# Side-chain replacements in an antibody Fv designed against an Arabidopsis LOB domain

The target was the LOB domain of Arabidopsis thaliana LOB domain-containing protein 39: MSCNGCRVLRKGCSETCILRPCLQWIESAESQGHATVFVAKFFGRAGLMSFISSVPELQRPALFQSLLFEACGRTVNPVNGAVGMLWTRNWHVCQAAVETVLRGGTL

The starting binder was an antibody Fv: VH: QVQLQESGAGLVKPSETLSLTCGVAGGSIHLSVLSWIRQPPGKGLEWIGEIDFFGRTNYNPSLKSRVTISVDTSKSQFSLKLSSVTAADTAVYYCARIDLLNPRGRAFQYWGQGTLVTVSS VL: DIQMTQSPSILSASVGDRVTITCRASQSGNIIVAWYQQKPGKAPTLVIYDATKLHSGVPSRFSGTESGTEFTLTISSLQPDDFATYYCQQRYGFILTFGQGTKLEIK

Predicted complex (target, then binder):
């Protein structure tokens, strides 16, 4: 059965899917799809898969979460991204952006 | 339990490059900011610089021309290179980590034990 | 220059005393402050974050205050374990500086 990420990207999926483990920290199937579409739109589908495959399997969930935060951060603060929002006491804005994406909203 | 450990040569000759590595165990380096901080013997703490997961760096302006910080995500390691060292660079070198998901993540909760690097001819 | 000026450099006190250590930032704005305790031969440990918030596991006799550019660390009733060197830290944007330290010594 295709994982929620591969389903929304309309790509083939198998038991060896590298994207499926990346999404398990997200409870809702809908939110897994929303996050995947957003991150793939931001970094490109090929870019996303390249990021995931470049790290050991155990790191992939945390890597995907980092990509989501950075994509959200750069969308709301293009100059500094997620880490810049932390240092300017705007982390709550970055976190709210992530929650908006998970719910299927637009930034 | 996240643990940080510095490693590298403890003795460096003047004019050479100081090179250290910080390993991260018990967790992931993603969603992190890693900093290098040093403390000359008998003196206070001095921030050297930082790197985030995407490789963006910020350096102490007083050291910027000599500092390179890099990350190797496949090994869960960050590295420091400080070029053209003098006796003034003798210090205990610490790596420290900020976890971006932790509400306390704007402060260093995780420090390595430190490693003394002596610059001596 | 972005600096943190910490005072005093040395503080002599007895068990049971109330002690206060002060840091002053050289500039106003969004200043993120933390306080660290360091014992000889050991790495610093976090005491206070976000200027006023107690780190997990730190005794409640420790407290922090913020007023404009002035930040304090107070120990309400000094215990033997509290004799150490204390550092404030500011982050202002992408710049991070430490105070010069306060050595808290037994009288």
């Amino acid at each position: 059965m295709s994982c929620n990420g591969c389903r929304v990207l309309r790509k083939g999926c198998s038991e060896t899917c590298i994207l499926r483990p990346c999404l398990q920290w997200i409870e809702s199937a809908e939110s897994q799809g929303h996050a995947t579409v957003f991150v793939a739109k931001f970094f490109g589908r090929a870019g996303l898969m390249s990021f995931i495959s470049s790290v050991p399997e155990l790191q992939r969930p945390a890597l995907f979460q980092s990509l989501l935060f950075e994509a959200c951060g750069r969308t709301v603060n293009p100059v500094n991204g997620a880490v810049g929002m932390l240092w300017t006491r705007n982390w709550h804005v970055c976190q709210a952006a992530v929650e908006t994406v998970l719910r299927g909203g637009t930034l | 339990q996240v643990q940080l450990q510095e490693s590298g040569a403890g003795l460096v000759k003047p004019s050479e490059t100081l090179s250290l590595t910080c390993g991260v165990a018990g967790g992931s380096i993603h969603l992190s900011v890693l900093s290098w901080i040093r403390q000359p013997p008998g003196k206070g703490l001095e921030w050297i610089g930082e790197i985030d997961f995407f490789g963006r760096t910020n350096y102490n302006p007083s050291l910027k021309s000599r500092v390179t910080i890099s990350v190797d995500t496949s090994k869960s390691q960050f590295s420091l290179k400080l070029s053209s060292v003098t006796a003034a660079d003798t210090a205990v070198y610490y790596c420290a980590r900020i976890d971006l998901l932790n509400p306390r993540g704007r402060a260093f909760q995780y420090w390595g034990q430190g490693t003394l690097v002596t610059v001596s001819s | 220059d972005i600096q943190m000026t910490q005072s005093p450099s040395i503080l002599s006190a007895s068990v049971g005393d109330r002690v206060t250590i002060t840091c002053r930032a050289s500039q106003s704005g969004n200043i993120i402050v933390a306080w660290y305790q360091q014992k000889p031969g050991k790495a610093p440990t976090l005491v206070i974050y976000d200027a006023t918030k107690l780190h997990s596991g730190v005794p409640s006799r420790f407290s922090g205050t913020e007023s404009g550019t002035e930040f304090t660390l107070t120990i309400s009733s000094l215990q033997p374990d509290d004799f150490a060197t204390y550092y404030c830290q500011q982050r202002y944007g992408f710049i991070l500086t430490f105070g010069q330290g306060t050595k808290l010594e037994i009288k």

Numbering is sequential along each chain. Binder residues carry the prefix VH or VL, and unprefixed residues belong to the target. All structures and binding effects came from computation rather than experiment.

The site was mostly helical. Along one stretch, VH H30 lay against Q59, A62 and L63, VH F54 met F43, F51, L67 and E70, and VH R56 formed a salt bridge with E70. Along another, both binder chains surrounded W87, while CDR-H3 reached L86 and W91. Each mutant was made from and compared with the reference, the best design up to that point.

## 1. VH F54Y + VL R91V

The mutant VH F54Y + VL R91V scored below the starting design, which remained the reference. In CDR-H2, the tyrosine made hydrogen bonds to E70 and the S66 backbone but gave up F43, F51 and L67, suggesting that its hydroxyl suited this nonpolar patch poorly. In CDR-L3, the short valine lost the arginine's contact with W87. Either loss could have been responsible.

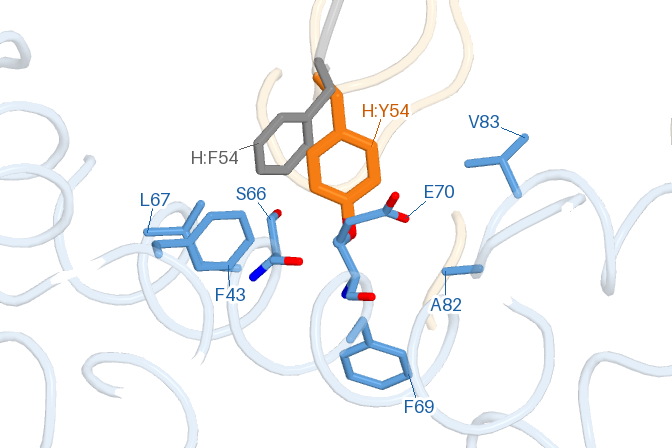
VH F54Y near target F43, S66, L67 and E70, with the old side chain gray, the new one orange and target residues blue. Throughout, dashed lines are the polar contacts of just the one model drawn; the text follows the consensus of the predictions, so the two can differ.

## 2. VH H30F + VH G105R

With VH H30F + VH G105R, computed binding went up, and the mutant became the reference. The phenylalanine in CDR-H1 lost the histidine's hydrogen bond to Q59 but kept its packing and added V55, as might suit a largely nonpolar surface. In CDR-H3, glycine had only grazed L86, whereas the long arginine side chain lay against both L86 and W91. The two contributions were not separated.

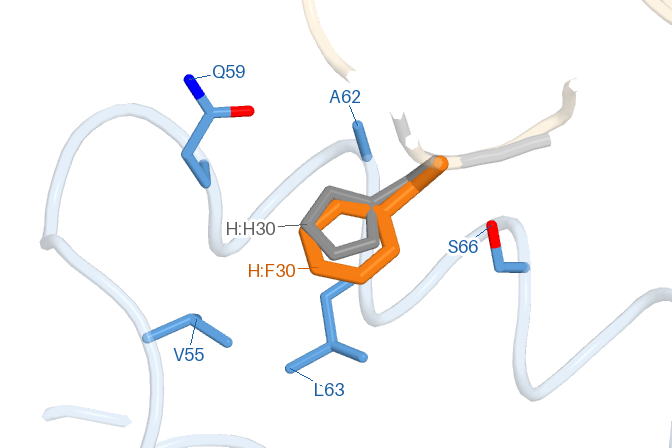
VH H30F beside target V55, Q59, A62 and L63.

## 3. VH N102S + VL I31L

The modelled interface improved slightly with VH N102S + VL I31L, and both replacements were carried forward. Neither residue at VH 102 held a steady contact with the target. VL 31 kept its hydrogen bond to R89, made through the binder's backbone, so the contacts left this small gain unexplained.

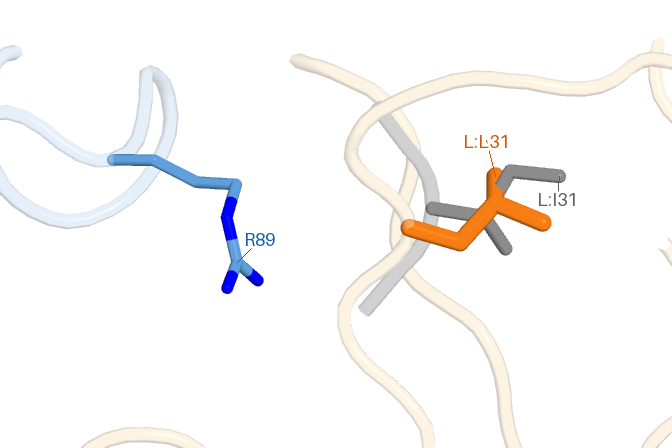
VL I31L next to target R89.

## 4. VH F54M + VL H55Y

VH F54M + VL H55Y scored about level with the reference and was not retained. Methionine, flexible and nonpolar, preserved the contacts with F43, L67 and E70 while losing F51, which suggested that an aromatic ring was dispensable here. VL 55, in CDR-L2, engaged the target neither before nor after.

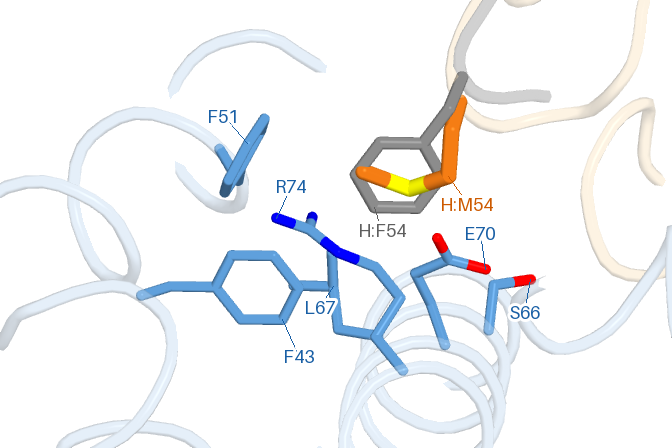
VH F54M among target F43, F51, L67 and E70.

## 5. VH L34H + VL V33I

Computed binding was essentially unchanged by VH L34H + VL V33I, and the reference stood. These positions, in CDR-H1 and CDR-L1, had no stable target contact in either form. Nearby, VH L31 exchanged A62 for F69 and VH F54 exchanged F51 for S66, apparently to little net effect.

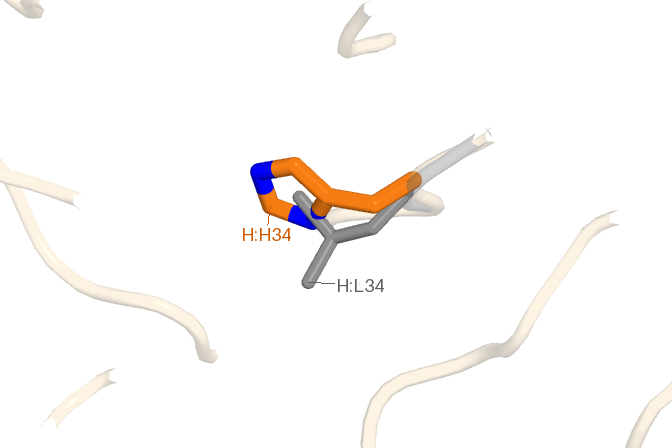
VH L34H, with no target residue close enough to be drawn.

## 6. VH E50I + VH F53L

The CDR-H2 mutant VH E50I + VH F53L was predicted to bind slightly more weakly and was set aside. Isoleucine still touched W87 but could not make the hydrogen bond that glutamate had provided. Leucine lost the phenylalanine's contacts with S66, E70 and V83, perhaps because it lacked the ring's reach. VH F54 also disengaged from F43 and F51.

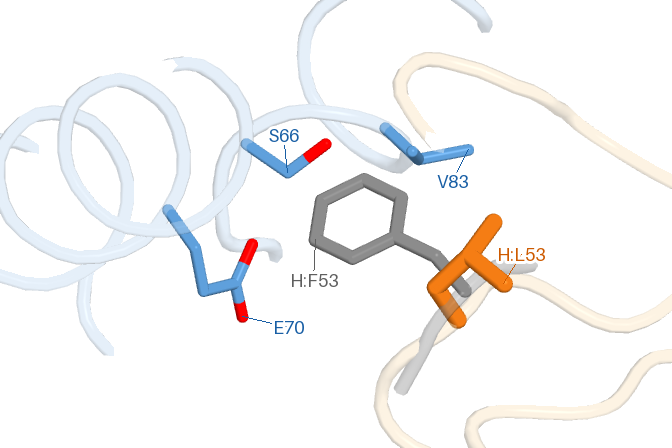
VH F53L with target S66, E70 and V83.

## 7. VH L31H + VL F94T

With VH L31H + VL F94T, the modelled interface deteriorated, so neither replacement was kept. VH L31 had rested against A62, Q65 and S66, with a backbone hydrogen bond to S66; the more polar histidine retained only A62. In CDR-L3, the small threonine lost the ring's contacts with G84 and W87. Reduced packing at either place plausibly contributed.

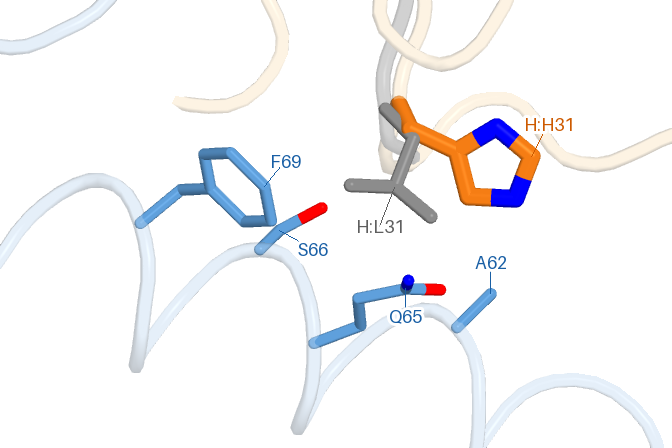
VH L31H alongside target A62, Q65, S66 and F69.

## 8. VH F54M + VH L100I

VH F54M + VH L100I was predicted to bind more tightly and became the reference. Methionine contacted L67 and E70 but not F43 or F51. In CDR-H3, isoleucine reached both L86 and W91, where the reference's leucine had met only W91. Because VH F54M had appeared neutral in mutant 4, a better fit of the β-branched isoleucine was the likelier explanation, although it was never tested alone.

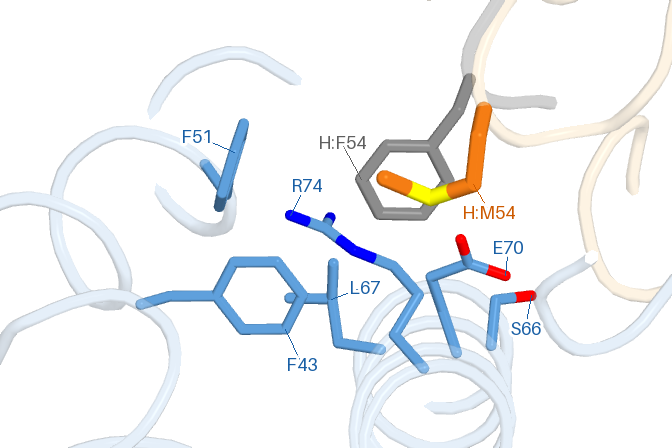
VH F54M with target F43, F51, L67 and E70 around it.

## 9. VH F53Q + VH I100V

Computed binding went down with VH F53Q + VH I100V, leaving the reference in place. Glutamine kept S66 but lost V83, consistent with mutant 6 in suggesting that a ring spanned these residues better. Valine still met L86 and W91, though with less nonpolar surface to offer. The salt bridge from VH R56 to E70 also disappeared, so the cause remained ambiguous.

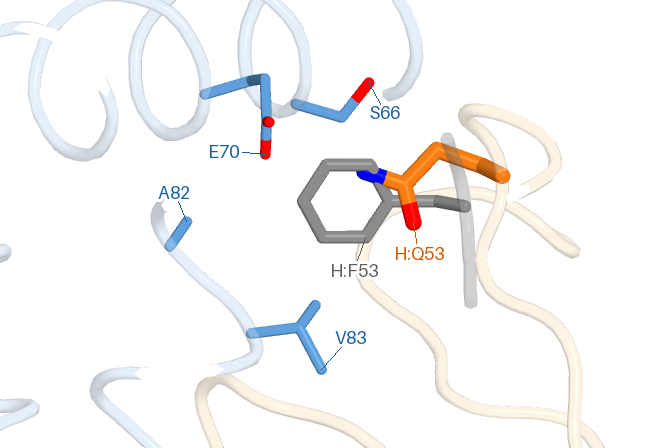
VH F53Q near target S66, E70, A82 and V83.

## 10. VH R56Y + VL I32Q

VH R56Y + VL I32Q was predicted to bind about as well as the reference and was not adopted. Tyrosine gave up the salt bridge to E70 and a hydrogen bond to the N80 backbone, settling against R74 instead. Glutamine lost the isoleucine's contact with W87 and only brushed R89. New contacts, including one between VL F94 and T88, may have compensated.

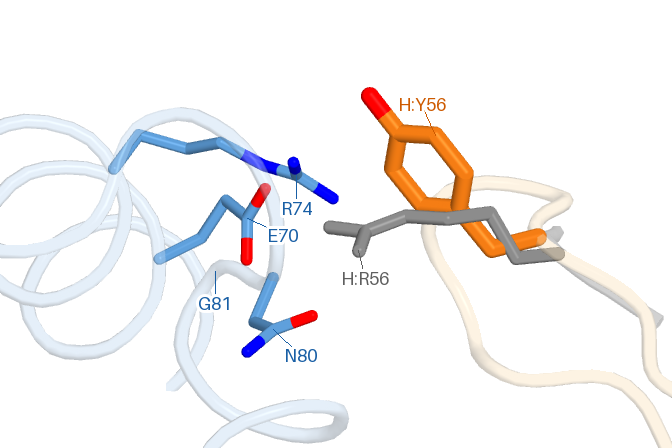
VH R56Y beside target E70, R74 and N80.

## 11. VH R105P + VL G93L

The modelled interface was neither better nor worse with VH R105P + VL G93L, and the reference was retained. Proline lost L86 and W91, but the neighbouring VH R104 took up contact with W91 and hydrogen-bonded to Q95, possibly offsetting the loss. The new leucine in CDR-L3 made only glancing contact with W87 and T88.

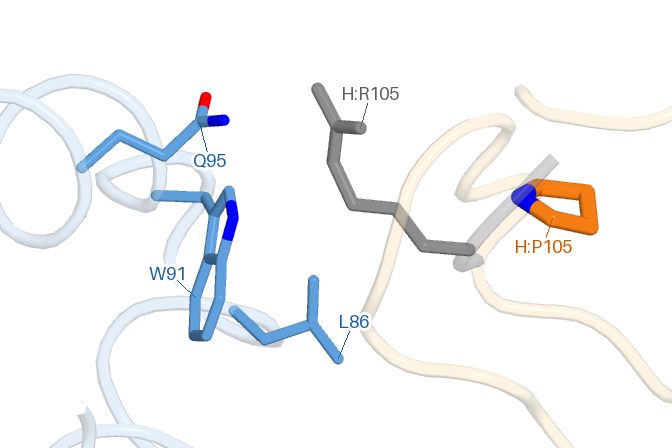
VH R105P with target L86, W91 and Q95.

## 12. VH D52K + VH R56D

The charge swap VH D52K + VH R56D scored below the reference and was discarded. Lysine formed a salt bridge with E70 but sat near the positive R74, while aspartate paired with R74 but sat near the negative E70. With opposite target charges so close together, repulsion may have undercut each attraction. VH F53 also lost V83, and VH M54 lost L67 and E70.

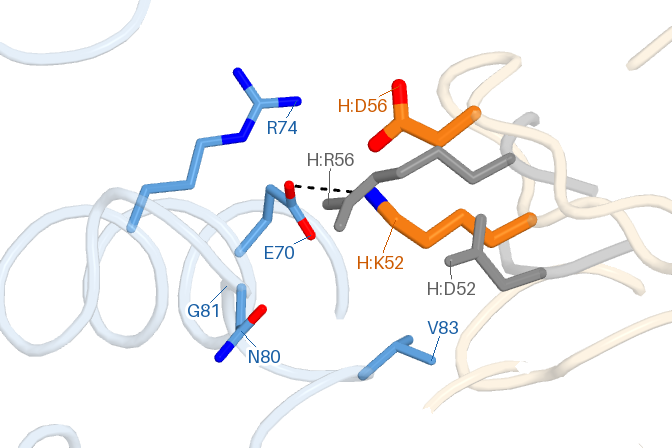
VH D52K + VH R56D near target E70, R74, N80 and V83.

## 13. VH E50I + VH D52W

With VH E50I + VH D52W, computed binding went down sharply, and the reference stayed. Isoleucine again removed the hydrogen bond to W87. Tryptophan touched V83 and hydrogen-bonded to E70, but VH V33 lost V83 and W87, and VH F53 lost V83. Since mutant 6 had carried VH E50I with only a slight decline, crowding by the bulky indole was a plausible cause, though the backgrounds differed.

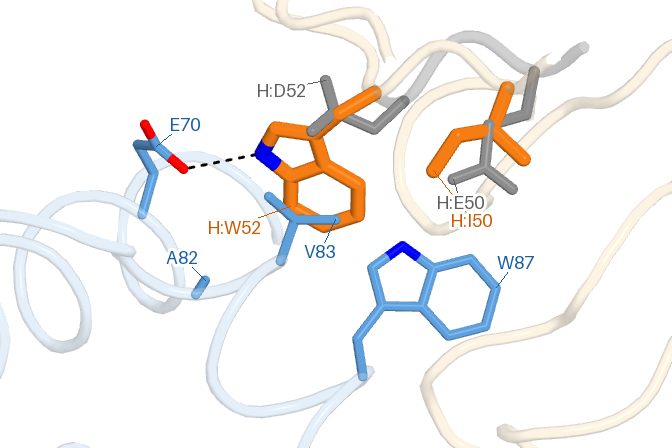
VH E50I + VH D52W beside target E70, V83 and W87.

## 14. VH F30Y + VL L31Y

VH F30Y + VL L31Y scored on a par with the reference and was not carried forward. VH Y30 kept the phenylalanine's contacts and added S66, suggesting that either ring fitted. VL Y31 lost the backbone hydrogen bond to R89, and VH R56 lost its salt bridge with E70, without evident net cost.

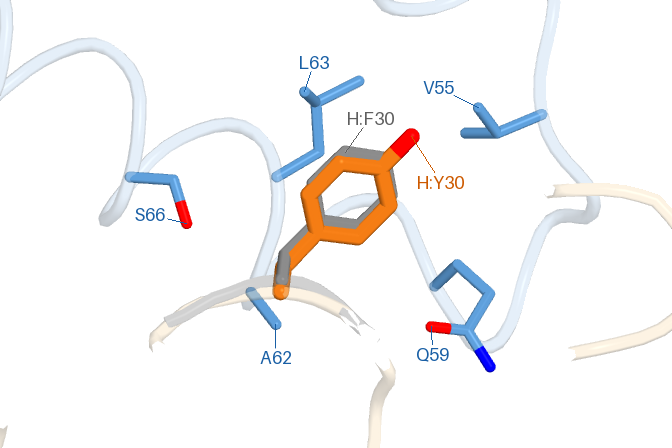
VH F30Y against target V55, Q59, A62, L63 and S66.

## The resulting design and the preferences of the site

Mutant 8 was the best design overall, scoring far above the start with a confidently predicted interface. It carried VH H30F + VH F54M + VH L100I + VH N102S + VH G105R + VL I31L.

Its sequence was: VH: QVQLQESGAGLVKPSETLSLTCGVAGGSIFLSVLSWIRQPPGKGLEWIGEIDFMGRTNYNPSLKSRVTISVDTSKSQFSLKLSSVTAADTAVYYCARIDILSPRRRAFQYWGQGTLVTVSS VL: DIQMTQSPSILSASVGDRVTITCRASQSGNLIVAWYQQKPGKAPTLVIYDATKLHSGVPSRFSGTESGTEFTLTISSLQPDDFATYYCQQRYGFILTFGQGTKLEIK

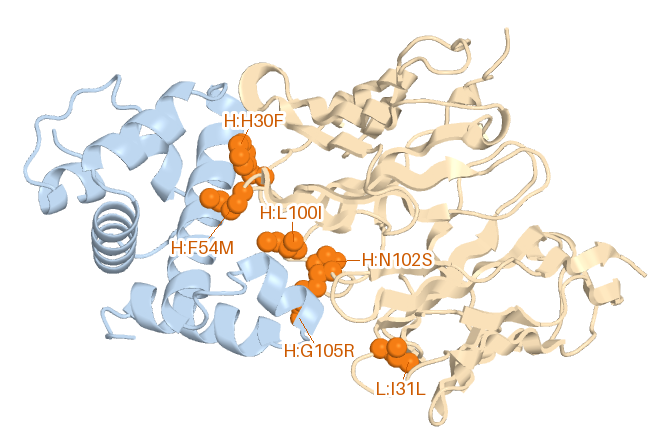
The whole final complex, with the target pale blue, the binder pale orange and side chains that differ from the start as orange spheres.

The predictions favored nonpolar coverage of both helical stretches, although paired replacements left each positional preference an inference. From V55 to E70, they favored phenylalanine or tyrosine at VH 30, leucine at VH 31, methionine or phenylalanine at VH 54, and phenylalanine at VH 53 to bridge across to V83. Around W87, they favored a hydrogen-bond acceptor at VH 50 and packing from VH V33, VL R91 and VL F94. L86 and W91 appeared best served by isoleucine at VH 100 with a nearby CDR-H3 arginine.

The salt bridge from VH R56 seemed replaceable. The changes to avoid, on these predictions, were polar substitutes at VH 31, VH 53 and VH 54, small side chains at VL 91 and VL 94, reversed charges facing E70 and R74, and above all a bulky residue at VH 52 combined with loss of the hydrogen bond to W87.